Engineer: The surface this minibinder covers is a stretch of helices and neighboring loops on a HAD-superfamily hydrolase from Bifidobacterium.

The target sequence is: MLLKAVFCDLDGTTIDSEPLWHDGEIELATKNGGYWDEDLGWECSGKPVPEVAEHMIERGCTLSIEEIDVQLKAYVFKAEQERLPWIDGVKETLSSLREAGVPVMLVTTSPRPMAENIMQQADGLFLDYVCGDDDCAHKPDPAPYLLAAKKLGIAPEDMAKCVVLEDTFVGLEAGAASGATTIAQTCAIRTDTSSGPQFASIDGYEGIDAAALDGFVRQRLAR

The starting binder is: NEDKEDEVKNVFILLYFRLESKGSKKAKEVAAKLANKKASDFDEDELREDFSELDDDELLAVIEAFGEEADEDMDKEEKIELLIDIILEIAENQ

This is the structural model for those sequences.
């Protein structure tokens, strides 16, 4: 097996978190004089929370941008503490990597308490993590993935033997720029990433195990 | 008491996000630690140690997050003891 490590993004890659954000937006808007629905949630998907808050206010929400930002983040964090919305099959994929002796790291922009909650509920499926509170440049800069590799003792010249799993252009750019074999997960997003810098794409985790991920590395290195 | 565990946790979840861009690294760490912890697991000495890492303004912010006020002439140690009393009372339903 040539595969040295797998680095997983969280939102849209490991967990299907967008519906939680949309639920929080609807709950918060409805309780505060506004109107919101799932279609509006998807129209704003991927935008910074303050920008989503501006749209909620345009639709009648009476809270300030700051209060919407705080309460939406708190809503999602609380919901994730109760139950993580794991993407179907991802736990089986991660288990196959652990059984193969391949280290897996979580690499997320989420704050440390949210990353710690993921680690706790993952029950050993991730060896360690890099999160948004770590002191490094943020995606699309490759620094978070290079930091994760450094924590595992992986030399920069061996990054091509690592897999990055990402879902957004920003994350795919970070993975590709790190030198990793970057694979786009397309199952939990509506954005068409086919023009992105990834080596390949997968749609969900059905049939994706350690051997399949090693196969991507072998294909990439054969070019 | 079990019902009160979610109340303390929720206060620290909200506090963490209010501190995200404005609070000290220590204040964020304390809020994050307590946001992931059940109130029944709080130890008085551990709480005192954690809160001793916060400055006066940060301690005030935590007190206010619980819906309480500090007297004008409270010093840092008095604010810490007030917070411990608030948290333990909620946890023990006193």
């Amino acid at each position: 097996m040539l595969l040295k490590a797998v680095f997983c993004d969280l939102d849209g890659t490991t967990i299907d978190s967008e519906p939680l954000w949309h639920d929080g937006e609807i709950e918060l808007a409805t309780k505060n004089g506004g109107y919101w629905d799932e279609d509006l949630g998807w129209e704003c998907s991927g935008k910074p929370v303050p920008e989503v808050a501006e749209h909620m206010i345009e639709r009648g929400c009476t809270l300030s941008i700051e209060e919407i930002d705080v309460q939406l983040k708190a809503y999602v964090f609380k919901a994730e503490q109760e139950r993580l919305p794991w993407i179907d099959g991802v736990k089986e994929t991660l288990s196959s990597l652990r059984e193969a002796g391949v280290p897996v790291m979580l690499v997320t922009t989420s704050p440390r308490p949210m990353a710690e909650n993921i680690m706790q509920q993952a029950d050993g499926l991730f060896l360690d993590y890099v999160c948004g509170d770590d002191d490094c440049a943020h995606k699309p800069d490759p620094a978070p993935y290079l930091l994760a590799a450094k924590k595992l003792g992986i030399a920069p010249e061996d990054m091509a033997k690592c897999v990055v799993l990402e879902d957004t252009f920003v994350g795919l750019e970070a993975g590709a720029a790190s030198g990793a074999t970057t694979i786009a997960q397309t199952c939990a997003i509506r954005t068409d990433t086919s023009s992105g810098p990834q080596f390949a794409s997968i749609d969900g985790y059905e049939g994706i195990d350690a051997a399949a991920l090693d196969g991507f590395v072998r294909q990439r290195l054969a070019r | 008491n079990e019902d009160k565990e979610d109340e303390v946790k929720n206060v620290f979840i909200l506090l963490y996000f209010r501190l995200e861009s404005k609070g000290s690294k220590k204040a964020k760490e304390v809020a994050a630690k307590l946001a992931n912890k059940k109130a029944s697991d709080f130890d008085e000495d551990e709480l005192r140690e954690d809160f001793s890492e916060l400055d006066d303004d940060e301690l005030l912010a935590v007190i206010e997050a619980f819906g309480e006020e500090a007297d004008e002439d409270m010093d840092k140690e008095e604010k810490i003891e007030l917070l411990i009393d608030i948290i333990l009372e909620i946890a023990e339903n006193q």

How do they meet?

Analyst: All structures and outcomes here come from computer predictions, with nothing measured in an experiment. On binder helix 1, Ile13, Leu14 and Phe17 cover a patch formed by target Val70, Lys73, Ala74 and Phe77, while binder Tyr16 hydrogen-bonds to target Asp133. Binder helix 2 lies against target Pro113.

Engineer: Call the best binder so far the reference. What do the replacements K9M, F17Y and E81D do?

Analyst: They are predicted to weaken binding. Binder Met9 rests against target Gln81, Tyr17 keeps the old ring's partners and adds target Pro111, and binder Asp81 has no stable contact. The added contacts don't explain the loss.

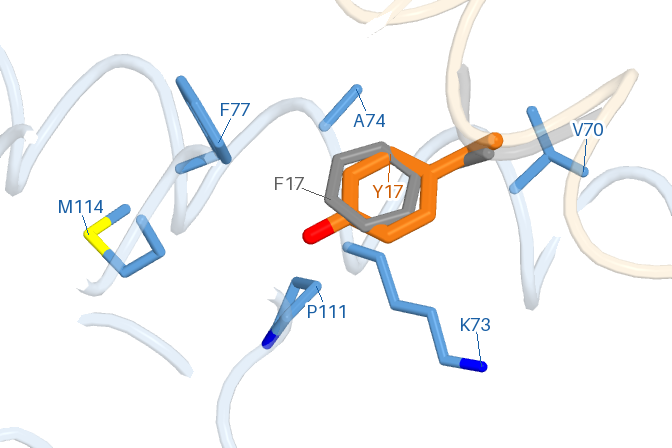
F17Y with target Val70, Lys73, Phe77 and Pro111, showing the old side chain in gray, the new in orange and target residues in blue. Only one of the repeated predictions is pictured each time, with dashes for its possible hydrogen bonds; the description keeps to bonds found in a majority of the models.

Engineer: How about Y16M, E20Q and K22R?

Analyst: That mutant is computed to be about neutral, so the reference stays. Binder position 16 loses its hydrogen bond to target Asp133, but Gln20 supplies one. The binder also trades a salt bridge to target Lys73 for one between its Arg22 and target Glu66. These exchanges may cancel.

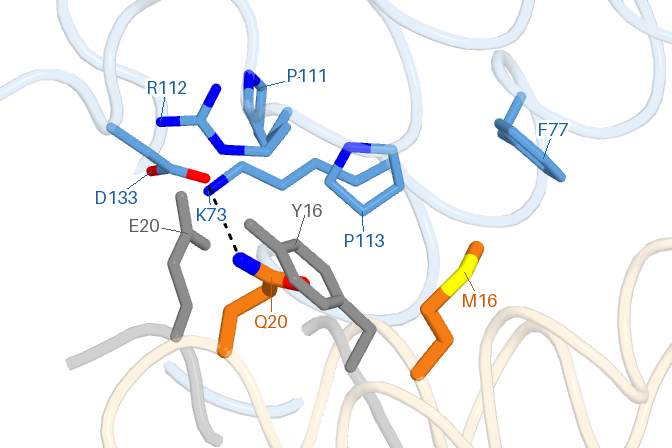
Y16M and E20Q with target Lys73, Phe77, Pro113 and Asp133.

Engineer: And D6E with E29K?

Analyst: The pair is computed to be unfavorable. The binder's longer Glu6 comes near target Glu82, so repulsion may contribute. Binder position 29 has no lasting contact before or after.

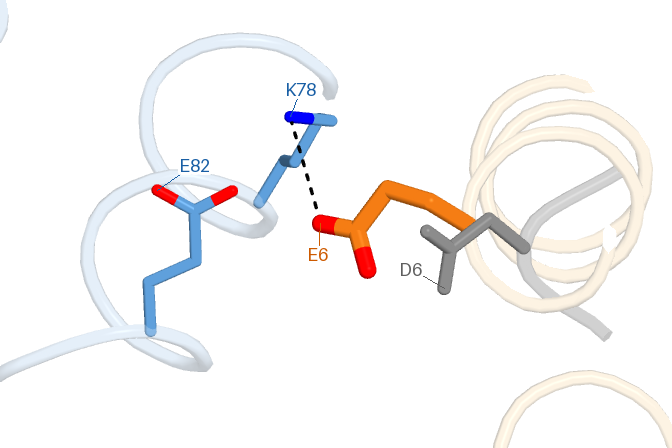
D6E with target Lys78 and Glu82.

Engineer: What happens with K9E and I13Y?

Analyst: Binding is predicted to weaken, and the mutant cannot be placed reliably. Binder Ile13 normally sits against target Ala74 and Phe77, where tyrosine may be too bulky, though the charge reversal at position 9 could also matter.

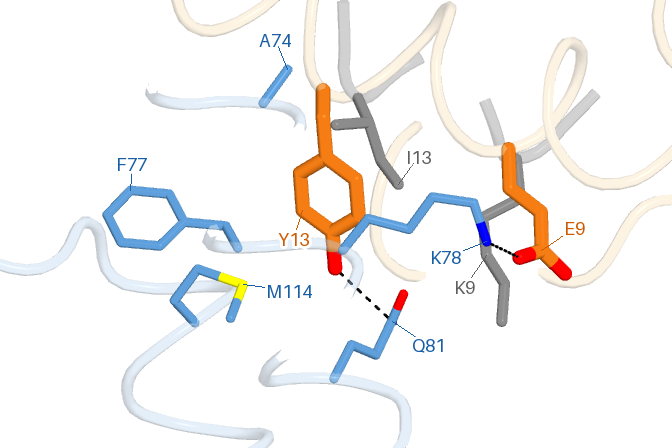
I13Y and K9E with target Ala74, Phe77 and Gln81.

Engineer: What about I13N and F17V?

Analyst: They are computed to be strongly unfavorable, leaving the binding arrangement uncertain. Both original side chains cover target Ala74 and Phe77. A polar asparagine and a short valine probably cover that nonpolar surface poorly.

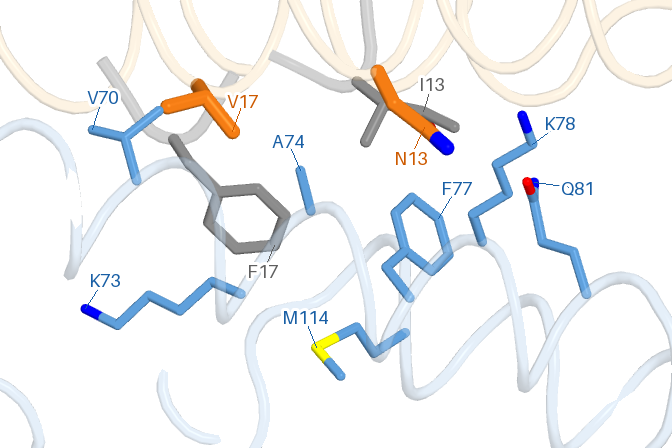
F17V and I13N, overlaid on the reference pose, with target Val70, Ala74 and Phe77.

Engineer: How does E20Q fare alongside A35K?

Analyst: This mutant is predicted to weaken binding sharply and has no dependable placement. Binder Glu20's salt bridge to target Lys73 is removed, and lysine may crowd helix 2, where Ala35's backbone bonds to target Gln81. E20Q also appears in the neutral mutant, which casts suspicion on A35K without isolating it.

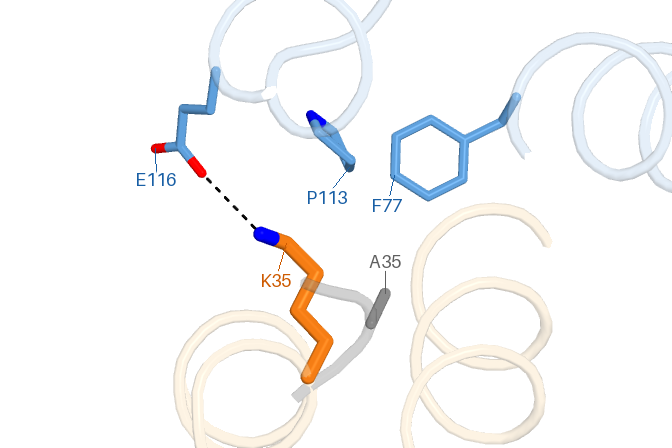
A35K with target Phe77, Pro113 and Glu116.

Engineer: And R18V with A32V?

Analyst: The result is computed to be very unfavorable, with no trustworthy complex. Valine cannot reproduce binder Arg18's salt bridge to target Glu67, and its branching may fit badly where binder Ala32 meets target Pro113.

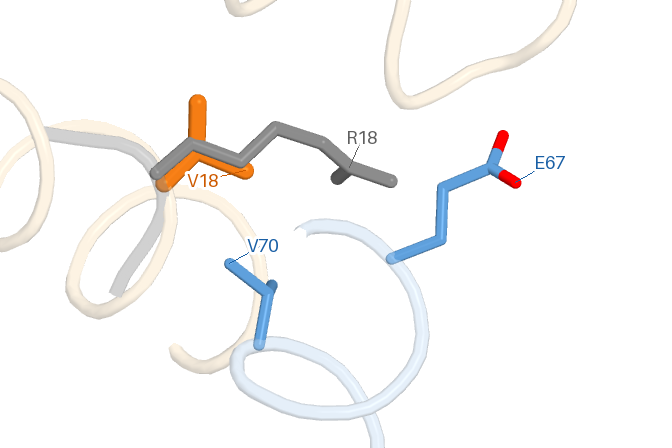
R18V with target Glu67 and Val70.

Engineer: What do D6E and N36M give?

Analyst: They are predicted to strengthen binding, and both enter the reference. On binder helix 2, Asn36 only grazes the target, whereas Met36 lies against target Pro113 and Glu116. A flexible nonpolar chain plausibly suits the proline ring, while binder Glu6 again sits near a like charge. Elsewhere, binder Ile13 gains target Pro113 and binder Lys25 pairs with target Asp135, although the binder's Tyr16 and Phe17 lose target Pro113 and Phe77, respectively.

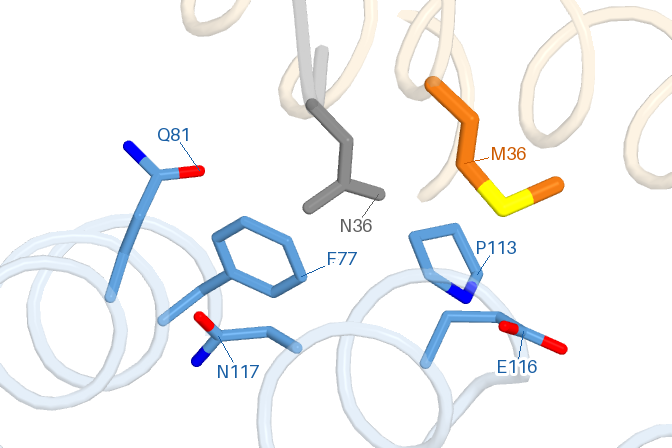
N36M with target Pro113, Glu116 and Asn117.

Engineer: From there, what about F17L, R18K and K28F?

Analyst: Predicted binding weakens greatly, and the geometry is unresolved. The binder gives up its ring against target Val70, Lys73, Ala74 and Pro111, its arginine against Val70, and Lys28's salt bridge to target Asp133. Any of these could matter.

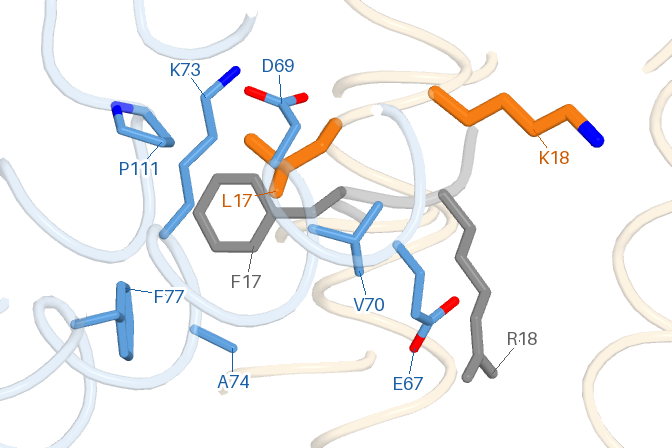
F17L and R18K, overlaid on the reference pose, with target Val70, Lys73, Ala74 and Pro111.

Engineer: And L14S, R18A and K25Y?

Analyst: Together they are computed to be highly unfavorable. Binder Ser14 and Ala18 only skim target Ala74 and Val70, which the longer originals cover, and Tyr25 loses the salt bridge to target Asp135. Helix 1 probably needs that reach.

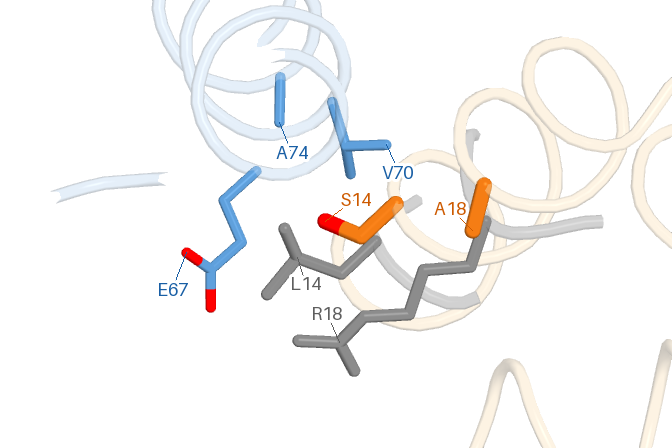
R18A and L14S with target Glu67, Val70 and Ala74.

Engineer: How do F17Y, E29K and A32S compare?

Analyst: They are computed to be favorable, making this mutant the reference. Binder Ser32 keeps alanine's contact with target Pro113 and adds a hydrogen bond to target Asp133. Binder Tyr17 stays on target Val70, Lys73 and Ala74 but loses Pro111, while binder Lys29 hardly engages. F17Y and E29K each appear in an unfavorable mutant, so serine is the likeliest contributor, though the backgrounds differ.

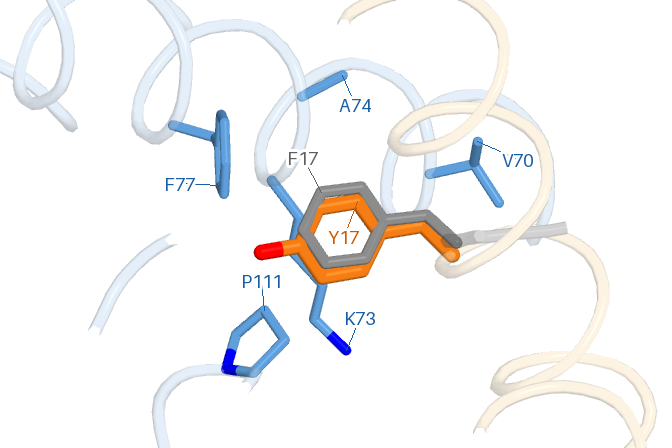
F17Y with target Val70, Lys73 and Ala74.

Engineer: What about E6D and Y16F?

Analyst: The pair is predicted to weaken binding severely, with no reliable docked position. Phenylalanine lacks the hydroxyl that binder Tyr16 offers target Asp133. In the reference, binder Glu6 hydrogen-bonds to target Gln81, which the shorter aspartate may not reach.

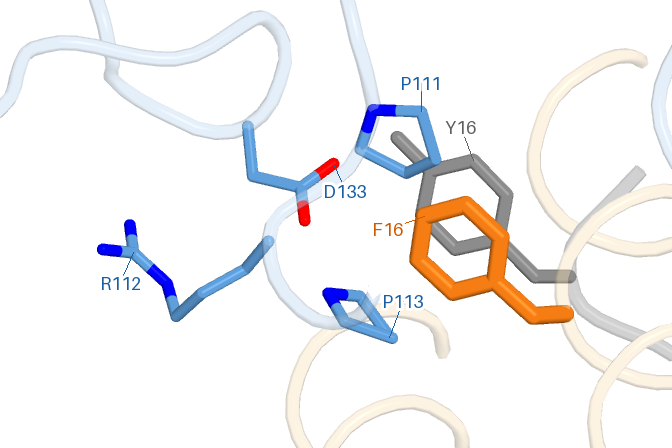
Y16F with target Pro111 and Asp133.

Engineer: And Y16F with E20G and S32T?

Analyst: That combination is computed to be strongly unfavorable, and its placement is uncertain. The binder loses the tyrosine hydroxyl and the salt bridge to target Lys73. Glycine may also loosen helix 1, and threonine's extra methyl may crowd target Pro113.

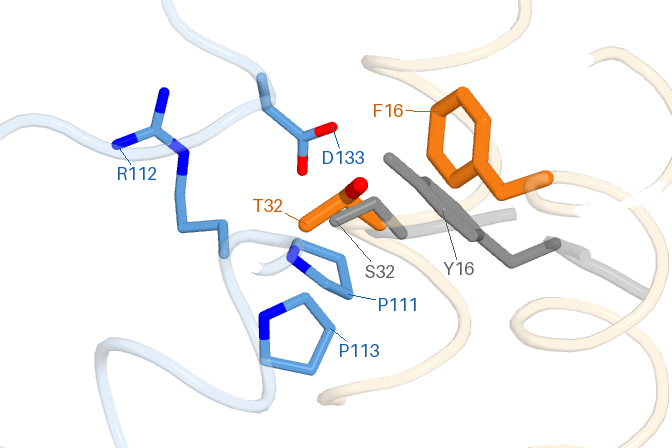
S32T and Y16F, overlaid on the reference pose, with target Pro111, Pro113 and Asp133.

Engineer: What follows from I13S and A35S?

Analyst: Binding is predicted to weaken greatly, without a credible pose. In the reference, binder Ile13 and Ala35 both touch target Pro113, and Ile13 also meets target Phe77. Small polar serines probably suit these nonpolar rings poorly.

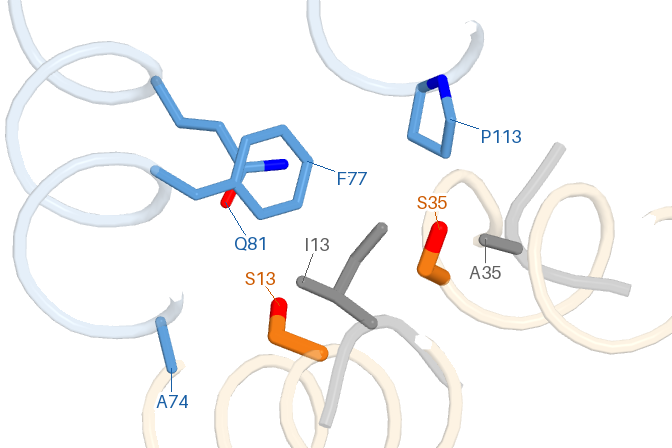
I13S and A35S with target Phe77 and Pro113.

Engineer: How about R18F, S21F and D41E?

Analyst: Predicted binding is essentially unchanged, so the reference stands. Binder position 18 shifts from target Val70 to Glu66, and Phe21 settles against target Ile65, Glu66 and Asp69, where serine made little contact. Binder Lys22 gains a salt bridge to target Glu66, while loop position 41 stays unengaged. Aromatic rings may gain little on this acidic edge.

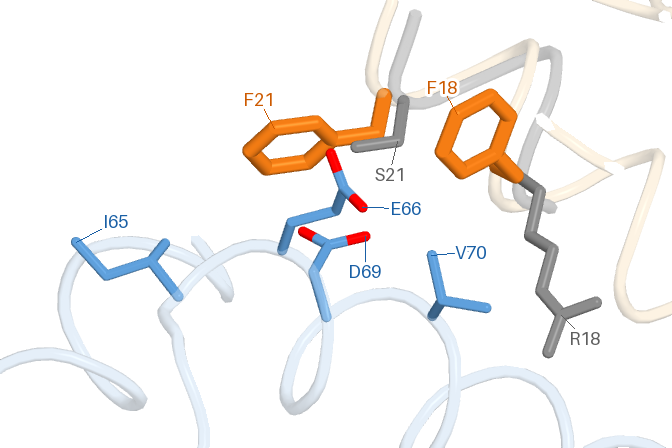
S21F and R18F with target Ile65, Glu66, Asp69 and Val70.

Engineer: And N10M, S24K and D55S?

Analyst: This mutant is predicted to strengthen binding and becomes the reference. Where binder Asn10 only brushes the surface, Met10 lies against target Ala74, Phe77 and Lys78. Binder Lys22 also pairs with target Glu66. Neither loop replacement makes a stable contact, so methionine's nonpolar coverage is the likeliest cause, although it is not isolated.

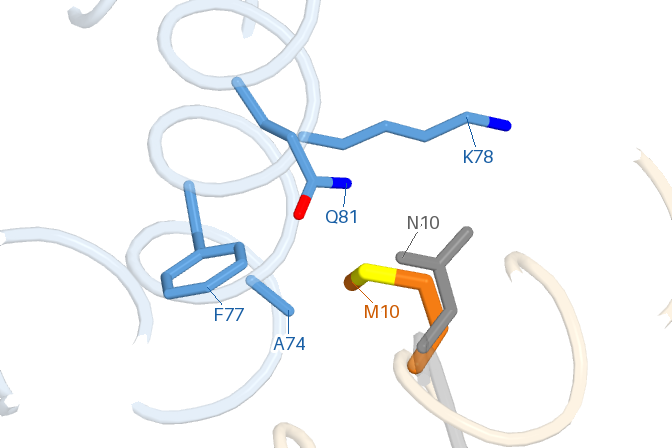
N10M with target Ala74, Phe77 and Lys78.

Engineer: Which design is best overall?

Analyst: That last mutant, which is predicted to bind far more strongly than the start and has a confidently modelled interface. It carries D6E, N10M, F17Y, S24K, E29K, A32S, N36M and D55S.

Its sequence is: NEDKEEEVKMVFILLYYRLESKGKKKAKKVASKLAMKKASDFDEDELREDFSELSDDELLAVIEAFGEEADEDMDKEEKIELLIDIILEIAENQ

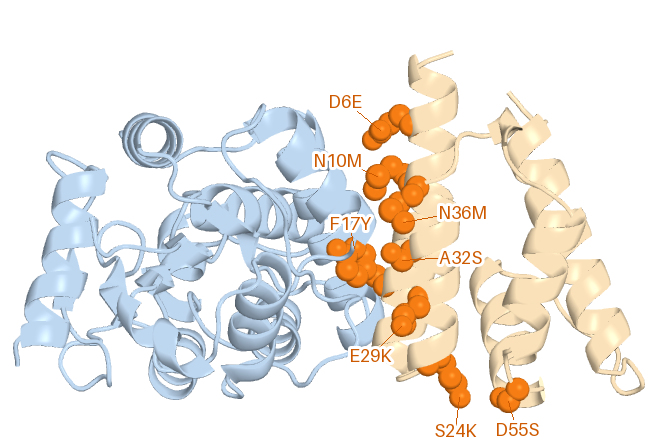
The final complex, with the target pale blue, the binder pale orange and side chains that differ from the start as orange spheres.

Engineer: What does this target want from a binder?

Analyst: The predictions favor nonpolar coverage of target Val70, Ala74, Phe77 and Pro113. Binder Met10, Ile13, Leu14 and an aromatic ring at 17 supply it from helix 1, with Ala35 and Met36 on helix 2. Around that core they favor matched polar partners: the binder's Tyr16 and Ser32 hydroxyls for target Asp133, its Glu20 for target Lys73, and its Lys22 for target Glu66.

Because the replacements come in groups, individual preferences are inferences. With that caution, the predictions argue against polar or oversized residues at binder position 13, shrinking 14, 17 or 18, branching at 32, lysine or serine at 35, and removing Tyr16's hydroxyl without giving target Asp133 a substitute partner.